Point mutations in a minibinder against a Rhabditida phosphotransferase

The starting design is a 66-residue minibinder that lays two helices and their adjoining loops against a mostly helical surface of a phosphotransferase from Rhabditida. All structures and binding effects described here are computed, not measured.

Target sequence, possibly a single domain: MIINTEWGAFGRSDGALEFVRTCFDREVDEKTINPGKQLFEKMISGMYMGEIVRVILARLARQNLLFNGDYEAISKPHSFPTKYVSEVEKEILEDEERNFAKTMQILEEIGTEQVSVADCINVAYVCSLVSTRAAYLCAAGIATLLNRMQKPYVTVGVDGSVYRFHPTFPHLLDEKIKQLVDKNLKYQLMLSEDGSGRGAALVAAVATRIRNKSCSQTSTN

Starting design: MTKTNVLAYIWNEARYGDKEPSPEEKKKRKKEFKKEVKKLKKLYKEAGVSDEELGFSEEDIDEFFK

Predicted complex (target, then binder):
Amino acid sequence: MIINTEWGAFGRSDGALEFVRTCFDREVDEKTINPGKQLFEKMISGMYMGEIVRVILARLARQNLLFNGDYEAISKPHSFPTKYVSEVEKEILEDEERNFAKTMQILEEIGTEQVSVADCINVAYVCSLVSTRAAYLCAAGIATLLNRMQKPYVTVGVDGSVYRFHPTFPHLLDEKIKQLVDKNLKYQLMLSEDGSGRGAALVAAVATRIRNKSCSQTSTN
Amino acid sequence: MTKTNVLAYIWNEARYGDKEPSPEEKKKRKKEFKKEVKKLKKLYKEAGVSDEELGFSEEDIDEFFK
Repeated sequence: MIINTEWGAFGRSDGALEFVRTCFDREVDEKTINPGKQLFEKMISGMYMGEIVRVILARLARQNLLFNGDYEAISKPHSFPTKYVSEVEKEILEDEERNFAKTMQILEEIGTEQVSVADCINVAYVCSLVSTRAAYLCAAGIATLLNRMQKPYVTVGVDGSVYRFHPTFPHLLDEKIKQLVDKNLKYQLMLSEDGSGRGAALVAAVATRIRNKSCSQTSTN
Repeated sequence: MTKTNVLAYIWNEARYGDKEPSPEEKKKRKKEFKKEVKKLKKLYKEAGVSDEELGFSEEDIDEFFK
């Protein structure tokens, strides 16, 4: 049986997430249609990841620490969609020539005209900080759920473009879950194809197997 | 605010959030961030970025984590 779980109520504004929220998270939240709501989802979701990166980059540019101070393009809301996070990090991991051609092309398409190689490295670094945090927070949520369920084997469905396309997110997620889940519990992650577009948040699904059979209804779940 | 200070702020926030660390934790985070800076410097060097363009300062790192 697969259970689709929304993380929206986790970490309400009453302080459960205060240990990890930043001023950048607050800036993004304040500009949403539902300020103060869905705070955990806003920190991990592919819907907001690009915006978190964008507001950090805009802060750096306004302080003349990025793009030679050319902040106007990156200051536009949604000018750095989450797919760019995955593409930038893929290049820095895989490009042995170190010319950053794809990252420079991305930044030029956004409209930033003052891009150096050092800027590309800094953009990639900011992307990695945000994506790694998202993976670790998502892992904490999944491990908490698995540890409460105490099922001997669970299949967790993961949905979203970040899990599908980001070069390190799936690995970071799995490794962190392994660190946090009770050692006698086994699980596997799988890409869920049933994601709607609604929320675009992490979707956790749970399945219980009974020996050599496909999934069937049981008295436990 | 220097490049070092802004990157240290972002790194610290992304890893540990807003919570004020103990003095012992500050020392640990300083060591960790210096390792991150060393990795970044290596990457910049591989890409042909000069030391002057980098703008990293050990004094700024020490001040940020004091």

On binder helix 1, V6, I10, W11 and A14 face a hydrophobic patch formed by target F24, I56, L60, L65 and L129. The following loop reaches target F19 and R26, while helix 2 runs past target Y125, N122, I121 and R98. Each variant mutates the running best and is compared with it. Residues belong to the binder unless marked as the target's.

A14L enlarges a helix 1 alanine that rests on target L129. Predicted affinity is much higher, and the variant becomes the running best. Leucine keeps that contact and also reaches target I56 and R133, probably filling hydrophobic space that a methyl group leaves empty.

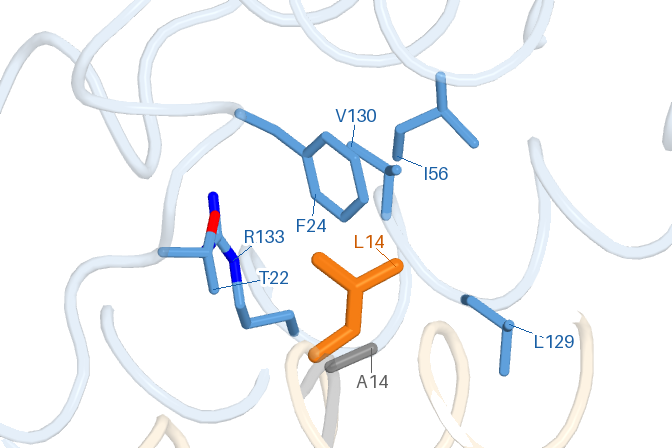
A14L near target I56, L129 and R133, with the old side chain in gray, the new one in orange and target residues in blue. Dashes in these pictures mark polar contacts in a single prediction; a bond that most other predictions lack is treated as absent in the text.

K19Q removes the charge from a loop lysine lying against target F19. The mutation is predicted to be neutral and is not kept. Glutamine meets the same residue, suggesting that this contact does not need a positive charge.

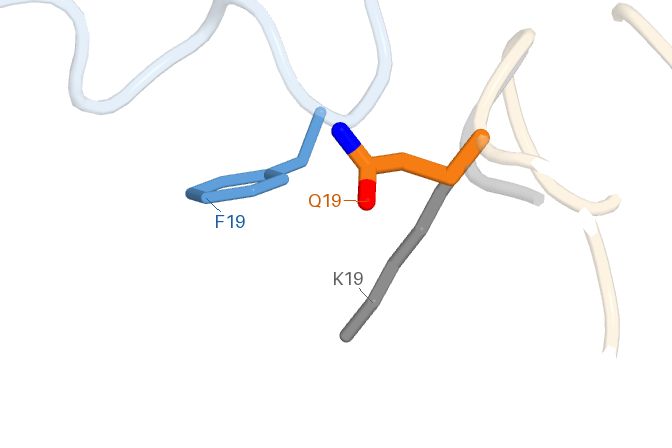
K19Q beside target F19.

L7F replaces a helix 1 leucine that has no consistent contact with the target. The variant ranks higher, and F7 is carried forward with L14. The ring meets target L60, N122 and Y125, apparently spanning a gap that leucine cannot. Elsewhere, Y9 gains contact with target C23, and K3 regains its starting contact with target L65.

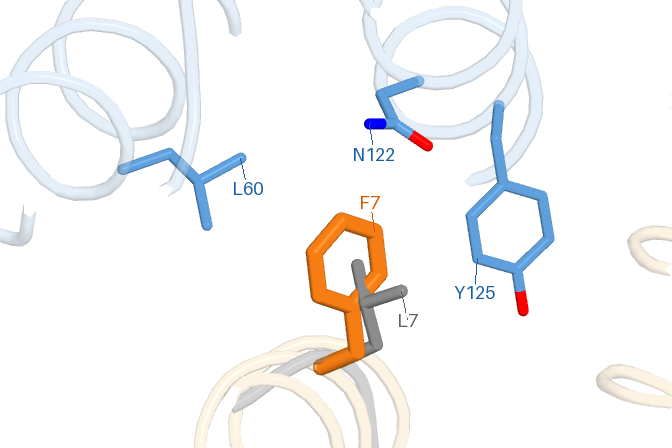
L7F among target L60, N122 and Y125.

I10K puts lysine in place of a helix 1 isoleucine nestled among target F24, I56 and L60. The calculation strongly disfavors it. The binder can no longer be placed reliably, probably because burying a charge among nonpolar side chains strips away its water without compensation.

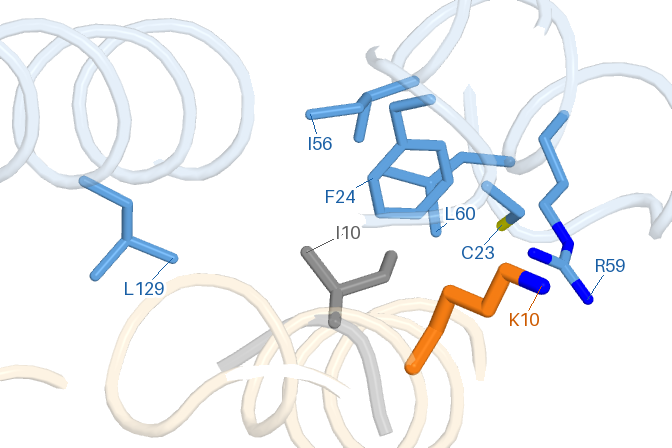
I10K, overlaid on the earlier design's pose, with target F24, I56 and L60.

Y9K exchanges the helix 1 tyrosine that touches target C23 for lysine. Predicted affinity is about the same, and the running best stands. Lysine finds no lasting partner, so the tyrosine contact seems to contribute little.

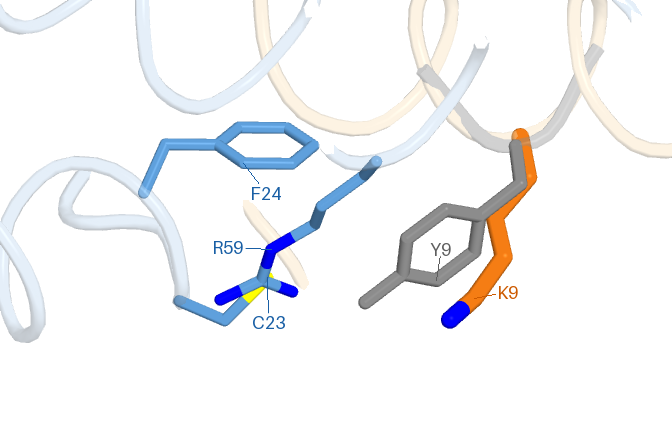
Y9K near target C23, F24 and R59.

A47D introduces an acid on helix 2, where alanine only grazes target R98, F100, V117 and I121. This variant ranks far lower. Aspartate forms a salt bridge with target R98, while Y44 loses contact with target A118. The cost of placing a carboxylate in largely hydrophobic surroundings plausibly outweighs the new ion pair.

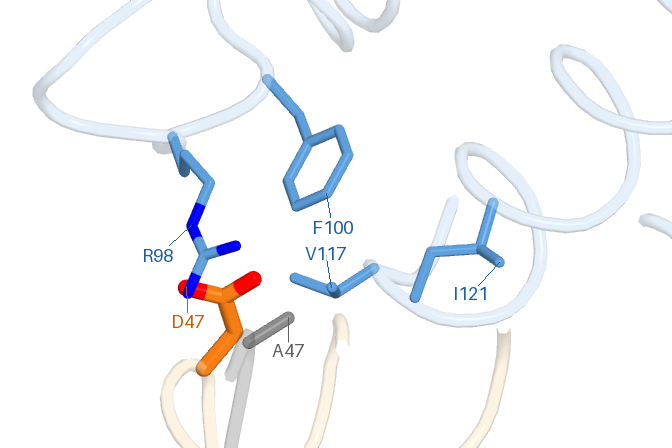
A47D with target R98, F100, V117 and I121.

E36Y replaces a helix 2 glutamate that leans on target Y125 and hydrogen-bonds to it. The mutation is predicted to be deleterious. Tyrosine contacts target Y125 and L129 but does not make that bond. The F7 backbone gains a hydrogen bond to target Y125, yet the new interactions appear not to make up for the glutamate's.

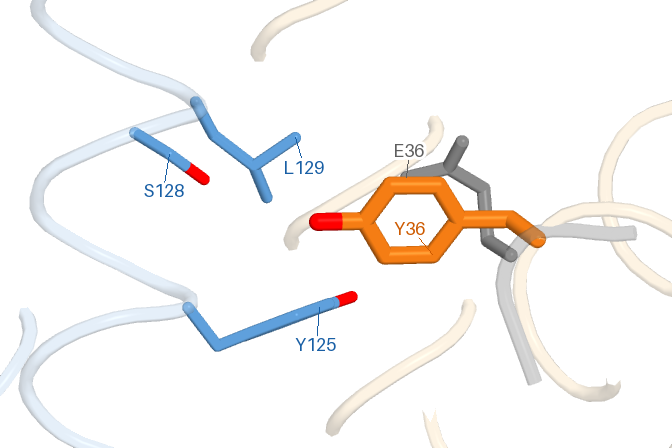
E36Y beside target Y125, S128 and L129.

L14S substitutes a small polar residue for the leucine touching target I56, L129 and R133. Predicted affinity is much lower. Serine only brushes target L129 and R133, although V6 gains contact with target L60 and I10 with target L129. The likely cause is a reopened gap with a hydroxyl in nonpolar surroundings.

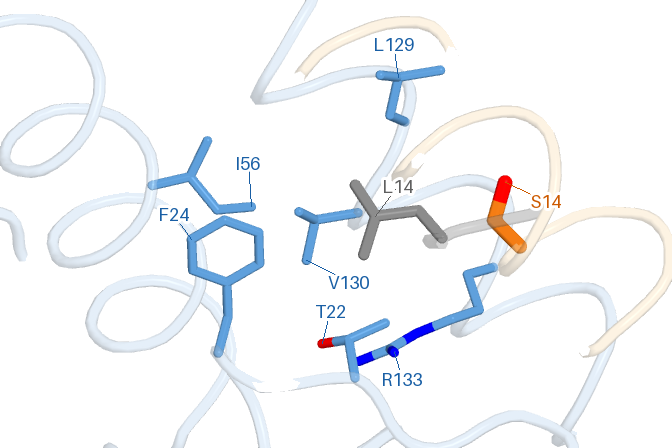
L14S with target I56, L129 and R133.

L14F puts an aromatic ring in place of the same leucine, between target I56, L129 and R133. It ranks about level, so leucine stays. Phenylalanine additionally reaches target T22, F24, I52 and V130, and D18 gains a backbone hydrogen bond with target F19. However, Y9, E13 and D18 lose their respective contacts with target C23, T22 and R26, so gains and losses may cancel.

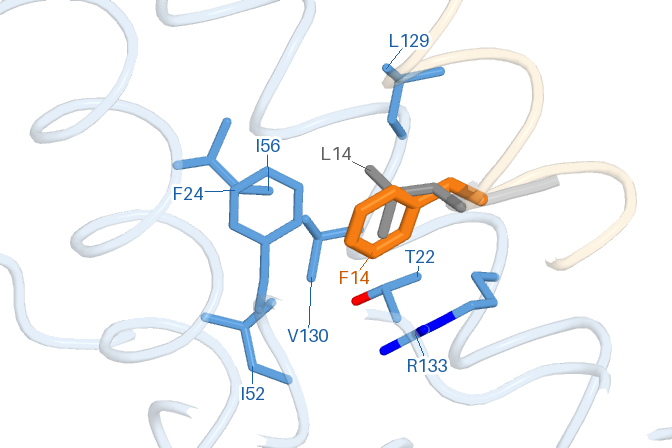
L14F among target T22, F24, I52, I56, L129, V130 and R133.

E13N shortens and neutralizes a helix 1 glutamate that sits against target T22. The calculation shows no clear preference, and glutamate is retained. Asparagine makes the same contact, which seems to depend little on length or charge.

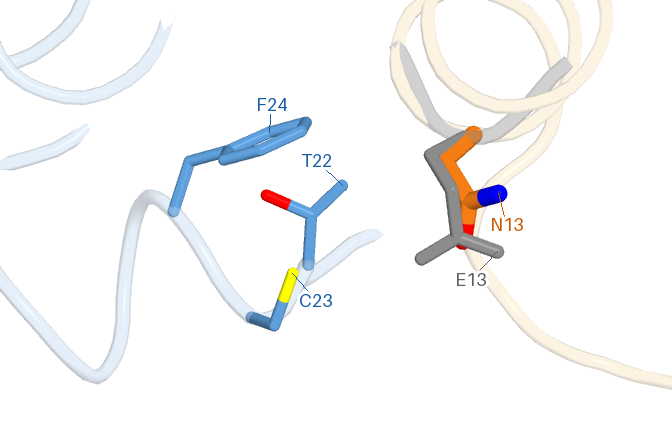
E13N near target T22, C23 and F24.

A47Y adds bulk where alanine lightly touches target R98, F100, V117 and I121. The predicted effect is neutral, and the mutation is not adopted. Tyrosine settles against these residues and target D95, hydrogen-bonding to target D95 and R98. The contacts do not explain the lack of gain, but the result suggests that aspartate's problem here is charge rather than size.

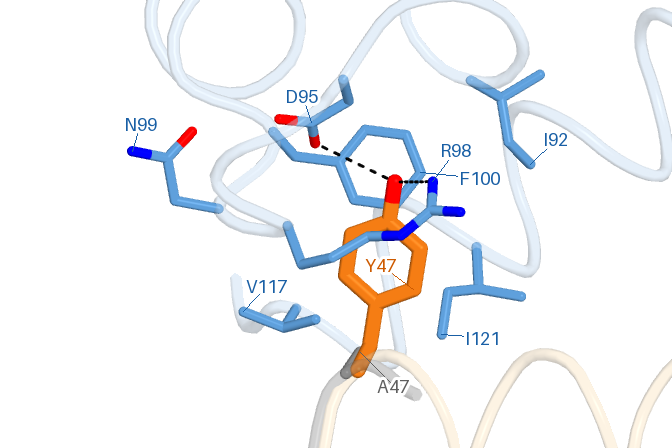
A47Y with target D95, R98, F100, V117 and I121.

Y16M replaces a helix 1 tyrosine that makes only glancing contact with target F19. It is predicted to be strongly deleterious. Methionine reaches target Y136 and L137, so the contacts offer no clear explanation. The tyrosine may instead help shape the helix end and the adjacent loop.

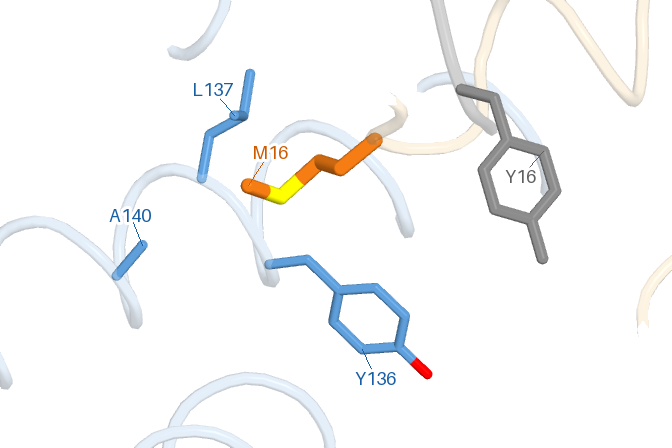
Y16M near target Y136, L137 and A140.

G17W installs tryptophan at a loop glycine that skims target F19, V20 and R21. The ranking is essentially unchanged, and glycine stays. Tryptophan lies against target F19, V20 and L137, while Y9, E13 and L14 lose touch with target C23, T22 and I56, respectively. The binder appears to shift, trading some contacts for others.

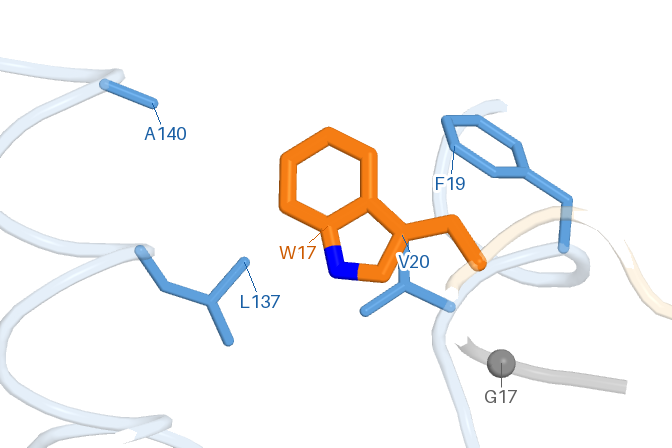
G17W, with the old binder overlaid on the new pose, near target F19, V20 and L137.

D18Y removes the loop aspartate that forms a salt bridge with target R26. Predicted affinity is similar, leaving the running best in place. Residue 18 now hydrogen-bonds backbone to backbone with target F19, and R15 meets target Y136. These gains may offset the loss of the salt bridge and of the Y9 and E13 contacts with target C23 and T22.

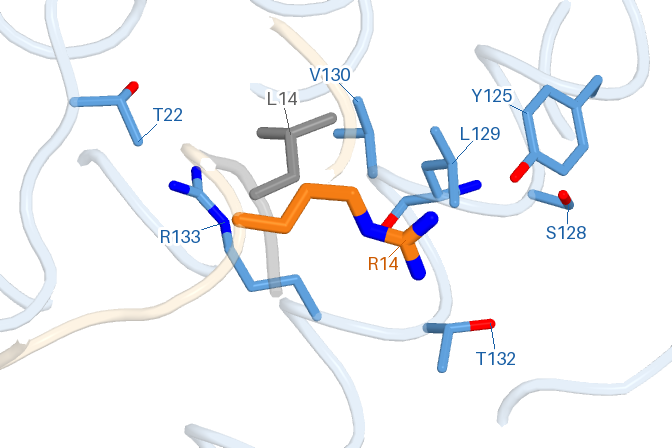
L14R, overlaid on the earlier design's pose, with target L129, V130 and R133.



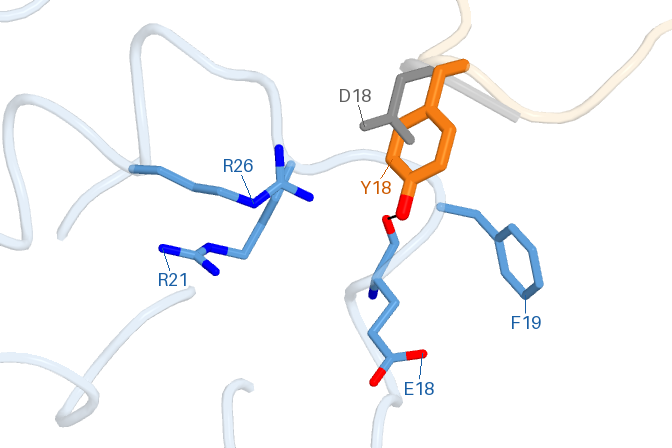
D18Y beside target F19, R21 and R26.

D18T exchanges the same aspartate, the partner of target R26, for threonine. The calculation favors this variant, which becomes the running best. Threonine pairs its backbone with that of target F19 and also bonds to that backbone through its hydroxyl, an interaction that tyrosine does not make here and the probable source of the gain. The salt bridge is lost, as are the Y9, E13 and L14 contacts with target C23, T22 and I56.

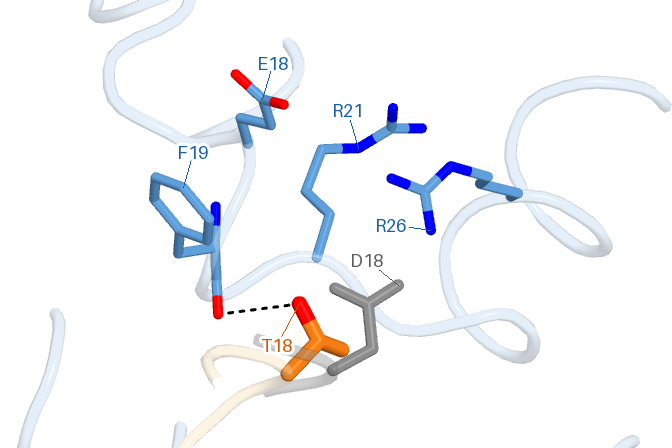
D18T beside target F19, R21 and R26.

K19I places a branched hydrophobic residue where lysine lies along target F19. It is predicted to be neutral, and lysine remains. Isoleucine preserves the contact, as glutamine does, pointing to a tolerant position.

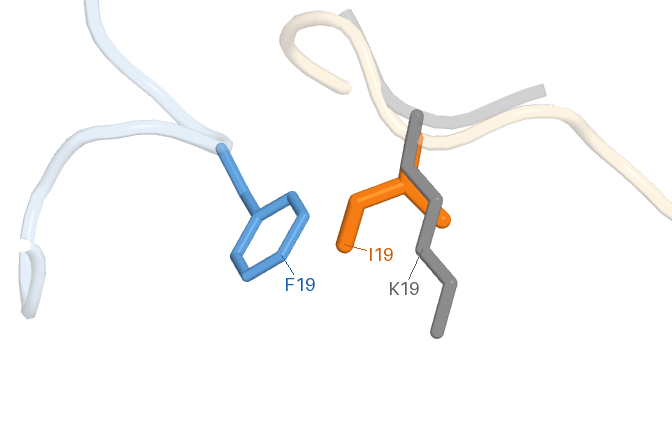
K19I next to target F19.

T18M replaces the threonine whose backbone and side chain both bond to target F19. The variant ranks lower. Methionine keeps only the bond between backbones, supporting the inference that the threonine hydroxyl matters.

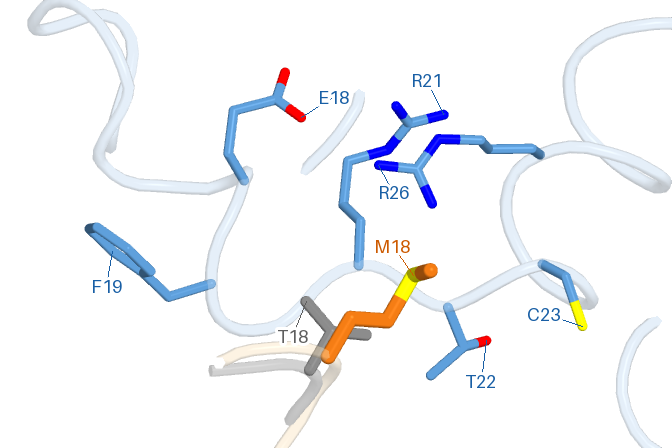
T18M with target F19, R21, T22 and R26.

In the series, L14R falls between G17W and D18Y. It puts arginine in place of the leucine touching target I56, L129 and R133, and ranks far below the running best at that point. No reliable binding arrangement emerges, probably because the charge is forced into a hydrophobic site beside the like-charged target R133.

The best design overall carries L7F, A14L and D18T, and its predicted affinity is far higher than the starting design's. Its interface is modelled with confidence.

Final design: MTKTNVFAYIWNELRYGTKEPSPEEKKKRKKEFKKEVKKLKKLYKEAGVSDEELGFSEEDIDEFFK

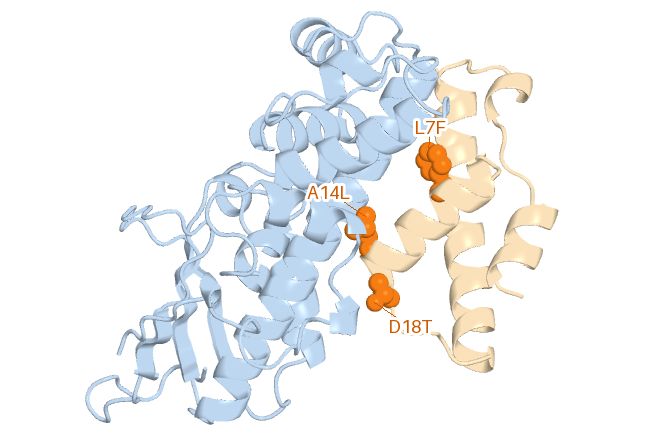
The final complex, with the target in pale blue, the binder in pale orange and the side chains changed by L7F, A14L and D18T as orange spheres.

The predictions favor a hydrophobic face on helix 1: an aromatic ring at position 7 against target L60, N122 and Y125, isoleucine at 10 among target F24, I56 and L60, and leucine or phenylalanine at 14 against target L129 and R133. Around this core they favor well-placed hydrogen bonds, from T18 to the backbone of target F19 and from E36 to target Y125. They also favor keeping Y16, for reasons the contacts leave unclear. L40, L43, Y44 and E46 line the helix 2 interface but are untested.

The predictions argue against lysine at 10, arginine or serine at 14, aspartate at 47, methionine at 16 or 18, and tyrosine at 36. Positions 9, 13, 17 and 19 tolerate the mutations tried without benefit. On this target, the calculation favors filling hydrophobic gaps and keeping charge out of them, whereas added contact alone often brings no predicted gain.